The starting design is a 70-residue minibinder set against PCu(A)C, a copper chaperone from Sphingomonas. Every structure and outcome here is computed, from comparisons of modelled interfaces, and none is measured.

Target: MRFFSLLALPLLATAAAPAQGPAVHVTGWARATVPGQTGSAAYLSIHNGQRTADRLLAVATPAAAKATIHTTSTAGGVVRMRAAGPLPVGAGQMVEMKPGGMHVMLTGLKAPLRVGQQLPLTLRFQRGGLVRTSVPISLEGGGGGHRH

Starting design: DEAARVAREIPSDPSLYAHMAALRPGARERVVFRARTSRGPVVVEGILSRRGDDYELRLLRVEPDLAALQ

Folding the sequences together gives this model.
């Protein structure tokens, strides 16, 4: 009677090494919310490591009904926040979003954004395709979440 | 101008995003909220309006937030 009951390929962890070397690398942070708040913002740092220019076409997250890029301008006591079209990112360029400037506006949040959690984001680039990342959720001043 | 200076700092305030998230396209509302500025905390009153996915906040009053200064 023969027993070949055991196969020892458990260590063959083809270890899902994270997809290293994406041509576009994205970091950033999202602003935490208070109870009852259904909107917030995310501030991304985008590095285009490709040899050609690209464009960020869309942002999405399962945590919100909508995620759109806005630019801000102010003049004479009026603040205008306008939806941006595709965001160009030149070859080798770093684009940084900061509070008071460009941001990803999050509306229709499904749940509060809590400090210490991660916000999953999917970015669709014209050339680089889909880039999936997650960013930490921080309180005000969380712009110190990365280096320049 | 003080209002113009404050206007550059307010778009980062979390409570403004809450008002924006609730505002229907084509609508406008009077909003009052707290914000931080480089010269300290303020209470802001303004008219928030929306057209499509674009927003405009017209500042009406900006006053020191005395309750926050403690």
């Amino acid at each position: 009677m023969r027993f070949f009951s055991l196969l020892a390929l458990p260590l063959l962890a083809t270890a899902a090494a994270p997809a290293q070397g994406p041509a576009v690398h994205v970091t950033g942070w999202a602003r935490a919310t208070v109870p009852g708040q259904t909107g917030s913002a995310a501030y991304l740092s985008i590095h285009n490591g490709q040899r050609t220019a690209d464009r960020l076409l869309a942002v999405a997250t399962p945590a919100a009904a909508k995620a759109t890029i806005h630019t801000t301008s102010t003049a004479g006591g009026v603040v205008r926040m306008r939806a941006a079209g595709p965001l160009p990112v030149g070859a080798g360029q770093m684009v940084e979003m900061k509070p008071g400037g460009m941001h990803v506006m999050l509306t229709g949040l499904k749940a509060p954004l809590r400090v210490g959690q991660q916000l999953p984001l999917t970015l669709r680039f014209q050339r680089g395709g889909l880039v999936r990342t997650s960013v930490p959720i921080s309180l005000e001043g969380g712009g110190g979440g990365h280096r320049h | 101008d003080e209002a113009a200076r404050v206007a550059r700092e307010i778009p980062s305030d979390p409570s403004l995003y809450a008002h924006m998230a609730a505002l229907r396209p084509g609508a406008r509302e009077r909003v009052v909220f707290r914000a931080r500025t480089s010269r300290g905390p303020v209470v802001v009153e303004g008219i928030l309006s929306r057209r499509g996915d674009d927003y405009e906040l017209r500042l009406l009053r900006v006053e020191p937030d005395l309750a926050a200064l403690q």

The binder's third strand pairs with the target's strand from Gly77 to Met81 through backbone hydrogen bonds. Its first two helices lie alongside, with binder Pro11 against target Thr72 and Val79, and binder Tyr17 against target Ser40, Ala41, His103 and Met105. Binder Asp53, Asp54 and Glu56 form salt bridges with target Lys66, Arg82 and Arg80, respectively. Each mutant below carries one replacement in the binder and is compared with the incumbent, the best design up to that point.

If the binder is given Ser12→Phe, it will likely bind the target no differently. This loop serine touches target Pro99 and makes a backbone hydrogen bond to Arg31. Phenylalanine keeps both and also reaches target Tyr43, Thr72, Gly100 and His103, but the wider contact brings no predicted gain. The starting design remains the incumbent.

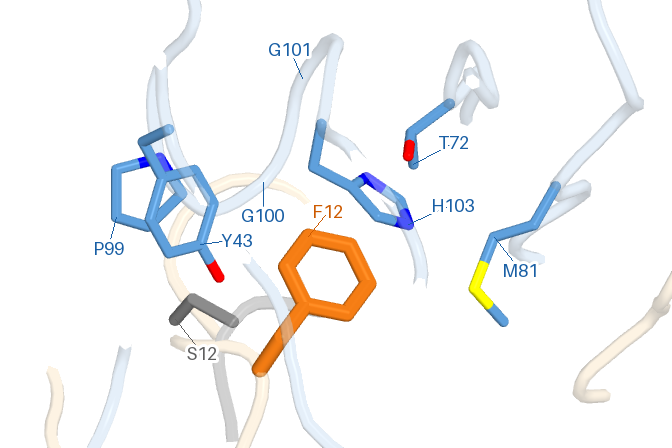
Ser12→Phe near target Tyr43, Pro99 and His103, with the old side chain gray, the new one orange and target residues blue. These views use one predicted model apiece and draw its polar contacts as dashes; the discussion ignores those that don't recur across predictions.

Carrying Ala7→Val, the complex appears about as stable as the incumbent. The alanine, in the first helix, only grazes target Thr74 and Val79, and valine grazes Thr74 alone. The added bulk seems to find little to fill, and alanine stays.

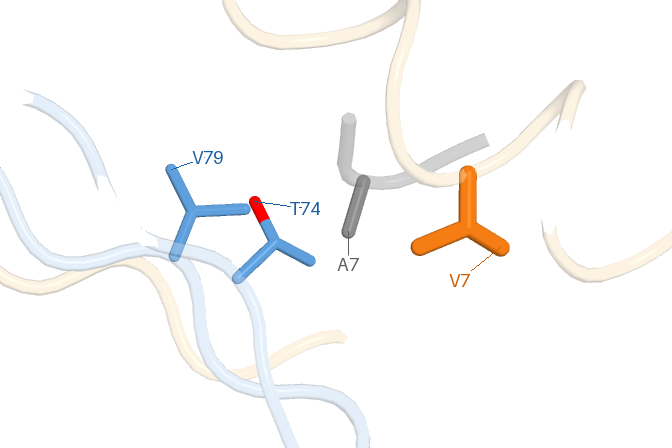
Ala7→Val beside target Thr74 and Val79.

Consider Asp54→Ser, in the third strand. Predicted affinity is neither raised nor lowered. Serine gives up the salt bridge to target Arg82 but still lies against that residue and hydrogen-bonds to the backbone of Ala83. The charge pair may be dispensable, though small new contacts elsewhere could offset its loss. The mutant is not adopted.

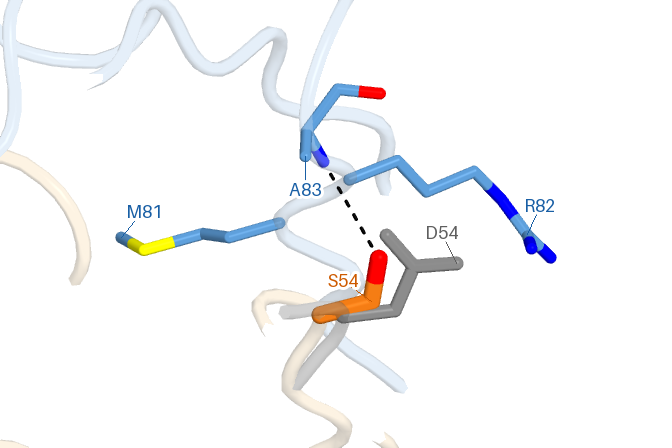
Asp54→Ser beside target Arg82 and Ala83.

Given Arg36→Trp, in the first strand, the binder will likely bind much as before. A salt bridge with target Glu140 is exchanged for contact with His146 and a hydrogen bond to its backbone. Both partners lie toward the target's glycine-rich tail, where flexibility may limit what any contact is worth. Arginine stays.

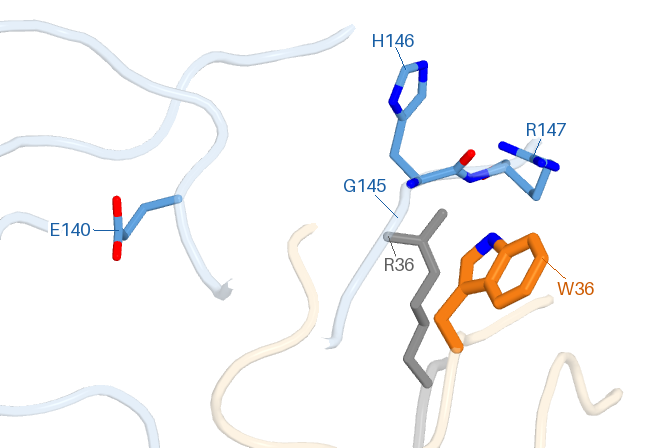
Arg36→Trp near target Glu140 and His146.

With Glu56→Lys, the modelled complex appears as stable as the incumbent. This third-strand glutamate rests on target Val78 and forms a salt bridge with Arg80. Lysine lies along both, despite putting a positive charge beside the arginine. Contact from a long side chain may matter more here than the sign of its charge. The incumbent stands.

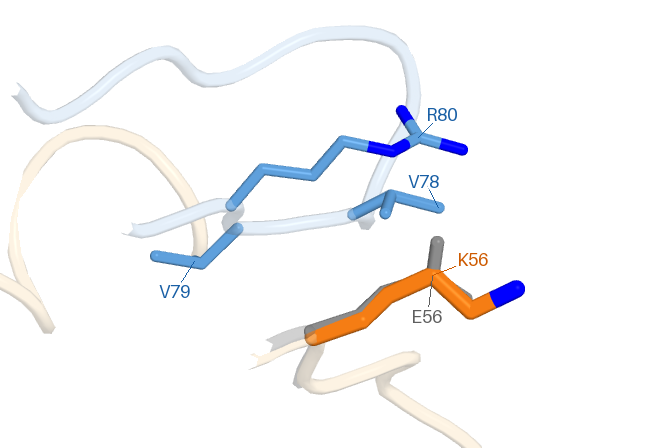
Glu56→Lys beside target Val78 and Arg80.

The next mutant is Pro11→Thr, and its predicted affinity is raised. At the end of the first helix, threonine meets the same target residues as proline, Thr72 and Val79. Elsewhere, binder Glu56 settles against target Arg80 while binder Met20 leaves target Met105. These contacts do not clearly explain the gain; removing proline's backbone constraint may let the helix seat better. Thr11 is carried forward in the new incumbent.

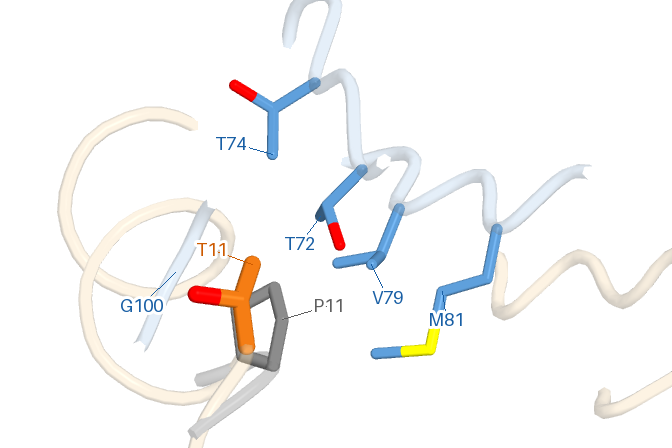
Pro11→Thr near target Thr72, Val79 and Gly100.

If the binder is given Ala3→Leu, it will likely bind no differently. Both side chains, near the start of the first helix, only skim target Gly76 and Gly77. A larger hydrophobic group probably has little to bury against this glycine loop, and the replacement is dropped.

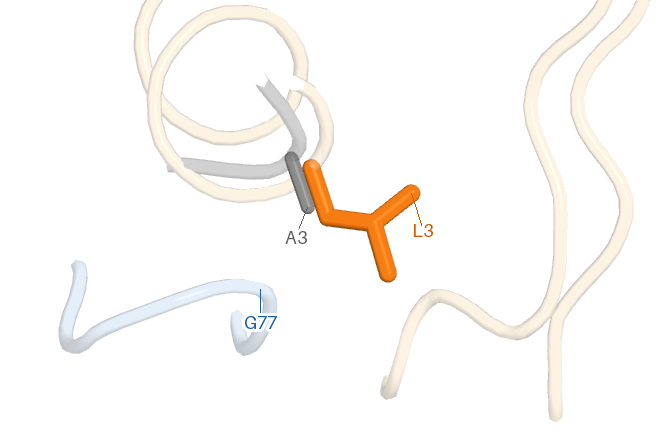
Ala3→Leu near target Gly77.

Carrying Tyr17→Leu, the complex appears more stable than the incumbent. In the second helix, tyrosine contacts target Ser40, Ala41, His103 and Met105, and by now also hydrogen-bonds to His103. Leucine loses that bond and Met105 but reaches Met81. Binder Ile10, Ala21 and Tyr55 also gain contacts with target Val79, Gly39 and His70, respectively, although two backbone hydrogen bonds disappear. The smaller side chain plausibly lets the surrounding surfaces fit more closely. Leu17 joins Thr11 in the incumbent.

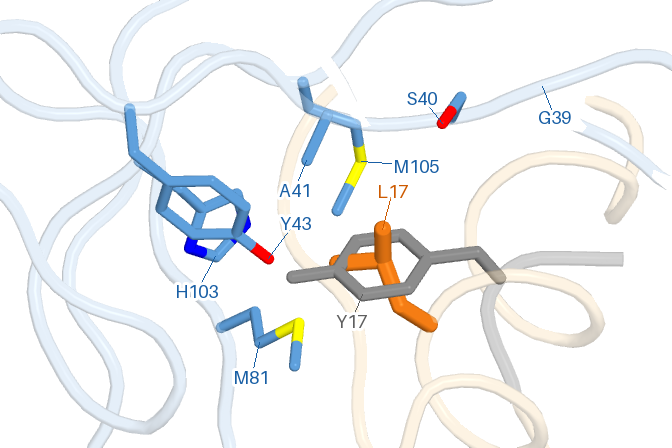
Tyr17→Leu among target Ser40, Ala41, Met81, His103 and Met105.

Consider Leu59→Phe, in the third strand. Relative to the incumbent, predicted affinity is lowered. Either residue lies against target Gly77 and pairs with its backbone. In the mutant, however, binder Ile10 and Thr11 lose target Val79, and binder Leu17 loses target His103. The ring may be nudging the helices out of position, and leucine stays.

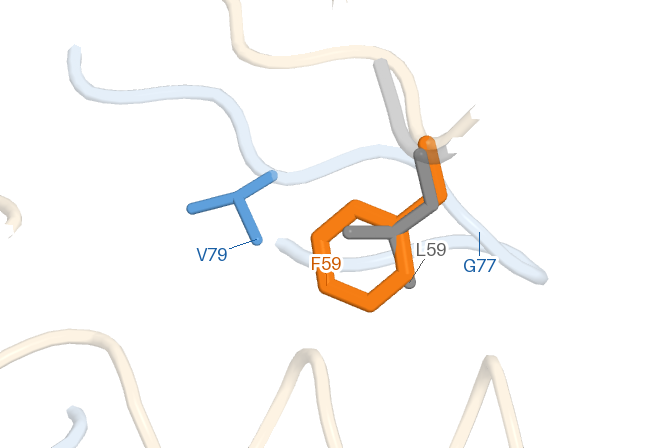
Leu59→Phe beside target Gly77 and Val79.

Given Leu17→Gln, the binder will likely bind the target far worse. Leucine's contacts with target Ser40, Ala41, Met81 and His103 give way to hydrogen bonds with Arg31 and Tyr43. The whole binder shifts, and its first helix loses contacts with target Thr74, Gly76 and Gly77. Glutamine seems to find its polar partners at the expense of the wider fit, and it is discarded.

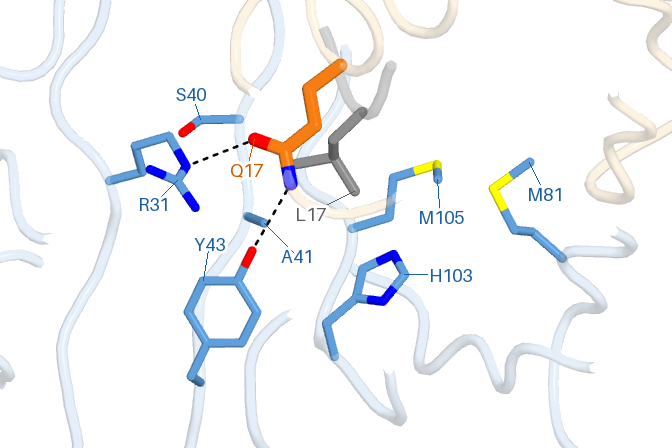
Leu17→Gln with target Arg31, Tyr43, Met81 and His103.

With Arg8→Gly, the modelled complex appears less stable than the incumbent. Arginine reaches from the first helix to target Thr74, whereas glycine hardly meets the target. Binder Ile10 also loses target Val79. Removing the side chain probably costs contact, and glycine may loosen the helix too. Arg8 is retained.

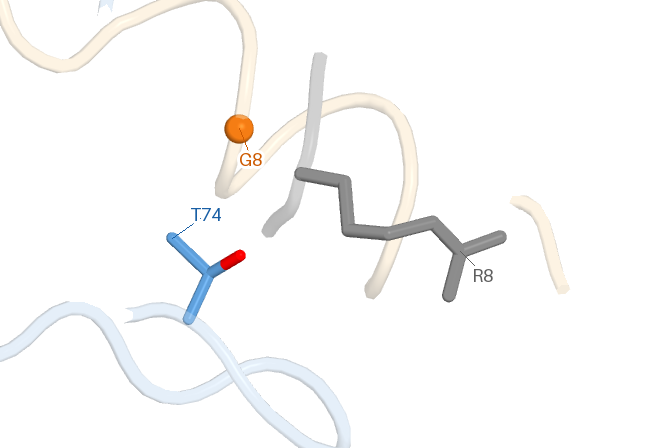
Arg8→Gly beside target Thr74.

Ser12→Phe comes up again, now alongside Thr11 and Leu17, and predicted affinity is lowered. Serine here touches only target Pro99; phenylalanine adds Tyr43, Gly100 and a backbone hydrogen bond to Arg31. Meanwhile binder Thr11 loses target Thr72 and Val79, and binder Ile10 loses Val79 as well. A ring that the starting design tolerates seems to displace its neighbours in this setting, so serine stays.

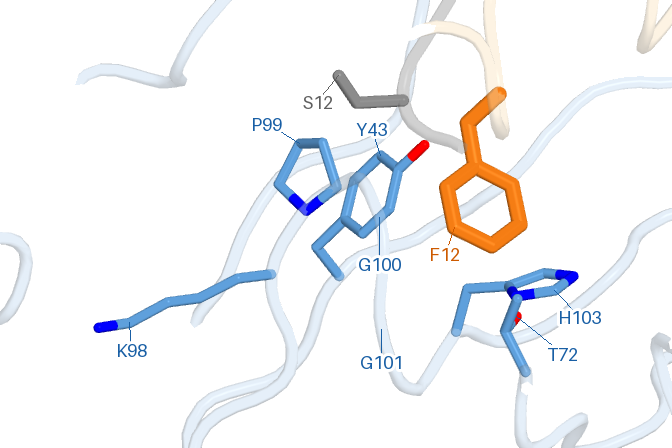
Ser12→Phe near target Tyr43, Pro99 and Gly100, with the old binder laid onto the new pose.

If the binder is given Leu17→Asp, it will likely bind about as well as the incumbent. Of leucine's target partners, aspartate keeps only His103, and it adds a hydrogen bond to Tyr43. Binder Pro14 gains target Trp29 and Tyr43, and binder Thr11 pairs with the backbone of target Gly100, which may compensate. Polarity alone therefore cannot explain glutamine's result, and the fit of the surrounding residues seems to count. Leu17 stays.

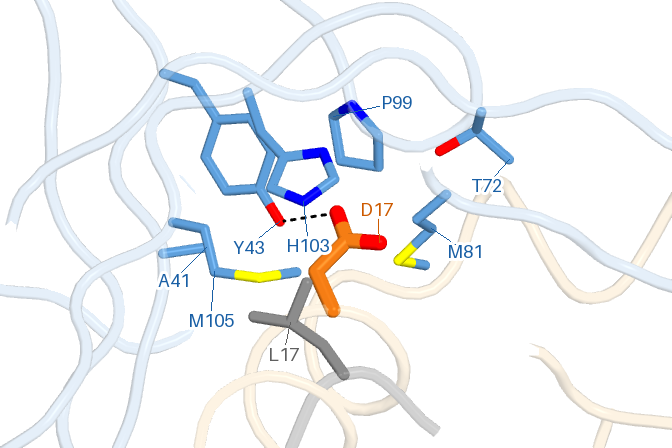
Leu17→Asp near target Tyr43, Met81 and His103.

Carrying Tyr55→Thr, the complex appears much less stable than the incumbent. This third-strand position keeps its backbone pairing with target Met81, but threonine reaches neither His70 nor Met105, both of which the tyrosine contacts. Binder Leu17 also loses target Ser40 and Ala41. The large ring probably fills space between the two proteins and supports the second helix, and it is retained.

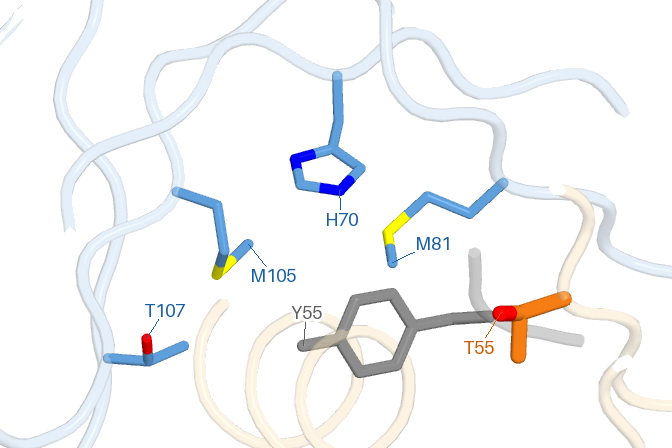
Tyr55→Thr near target His70, Met81 and Met105.

Consider Glu56→Asp. Predicted affinity falls below the incumbent's. Glutamate now lies along target Val78 and Arg80 while forming its salt bridge with Arg80. Aspartate, one carbon shorter, keeps Val78 but pairs with Arg82 instead, and several first-helix contacts are lost. Keeping the charge does not seem to make up for the shorter reach, so the mutant is set aside.

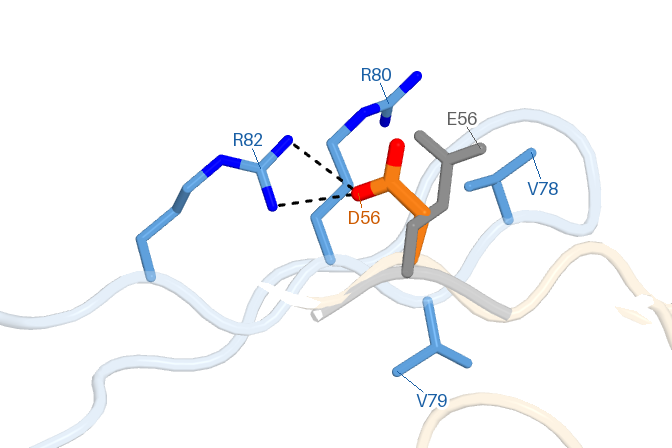
Glu56→Asp beside target Val78, Arg80 and Arg82.

Given Ile10→Met, the binder will likely bind the target worse. Isoleucine rests on target Val79, while methionine makes no consistent contact, and the first helix loses contacts with the target's Gly76 and Gly77. A compact, branched side chain may hold this spot better than a flexible one. Ile10 stays.

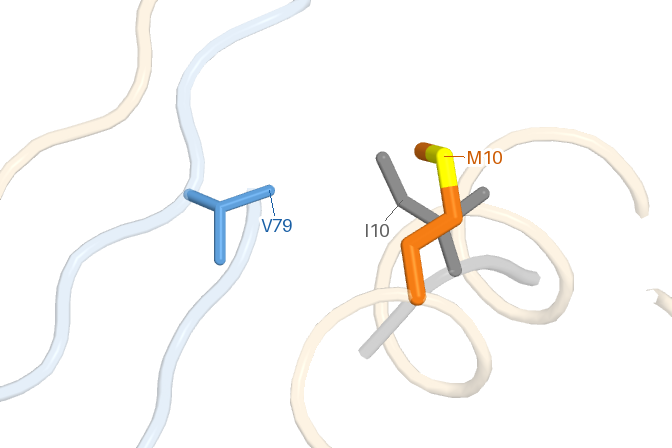
Ile10→Met beside target Val79.

With Leu57→Arg, the modelled complex appears far less stable than the incumbent. The third strand's backbone pairing with target Val79 survives, but binder Ile10 loses that valine and binder Thr11 loses target Thr72. These changes alone hardly account for so large a drop. A long, charged side chain may disturb the hydrophobic packing between the binder's strand and helices. Leucine is kept.

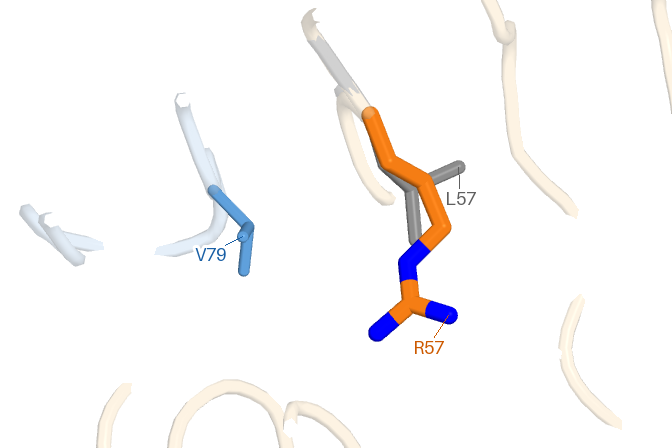
Leu57→Arg beside target Val79.

Consider Glu56→Ala. Relative to the incumbent, predicted affinity is lowered. Alanine loses the salt bridge with target Arg80 and only brushes Val78, Val79 and Arg80. Both short side chains tried here fare worse, while lysine is tolerated in the starting design, which suggests that length matters more than charge. Glu56 stays.

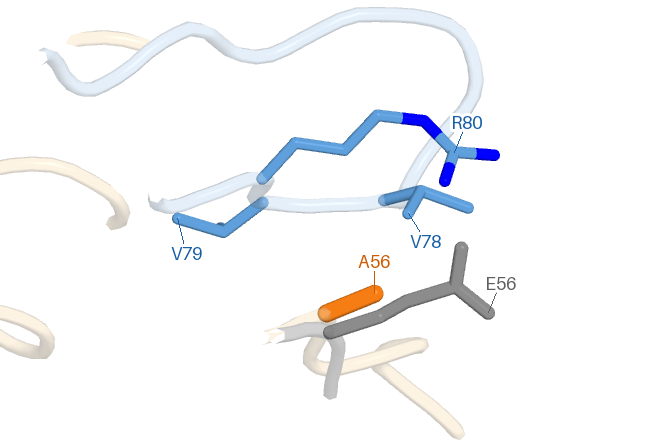
Glu56→Ala beside target Val78, Val79 and Arg80.

The best design overall carries Pro11→Thr and Tyr17→Leu. It is predicted to bind far better than the starting design, and its interface is modelled with confidence.

Final design: DEAARVAREITSDPSLLAHMAALRPGARERVVFRARTSRGPVVVEGILSRRGDDYELRLLRVEPDLAALQ

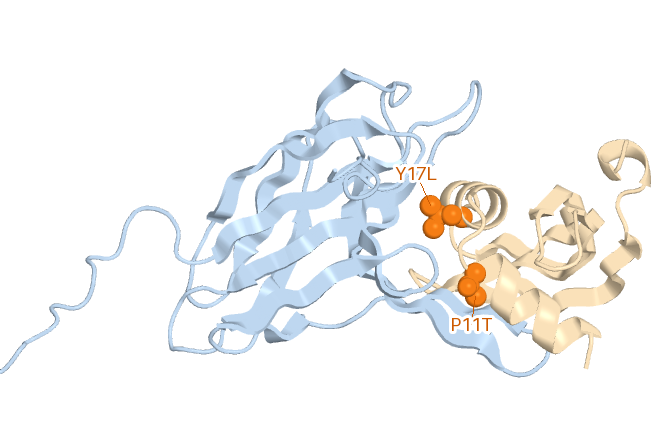
The final complex, with the target pale blue, the binder pale orange and the side chains that differ from the start as orange spheres.

The predictions favor a binder that pairs a strand with target Gly77, Val79 and Met81 and supports that pairing with well-fitted side chains. Along the binder's strand, they favor a large ring at 55 to cover target His70 and Met105, a long side chain at 56 to lie across target Val78 and Arg80, and leucine at 57 and 59. In the first helix, they favor Ile10 and Thr11 against target Val79, and Arg8 reaching target Thr74. At binder position 17, leucine improves on tyrosine against target Ser40, Ala41, Met81 and His103, and aspartate does about as well as leucine through different contacts.

The modelled results argue against shortening binder residues 8, 55 or 56, and against methionine at 10, glutamine at 17, arginine at 57 and phenylalanine at 59. Phenylalanine at 12 is neutral at best, and extra bulk at 3, 7 or 36 brings no predicted benefit. Individual salt bridges appear to matter less than keeping the binder's strand and both helices seated together on the target.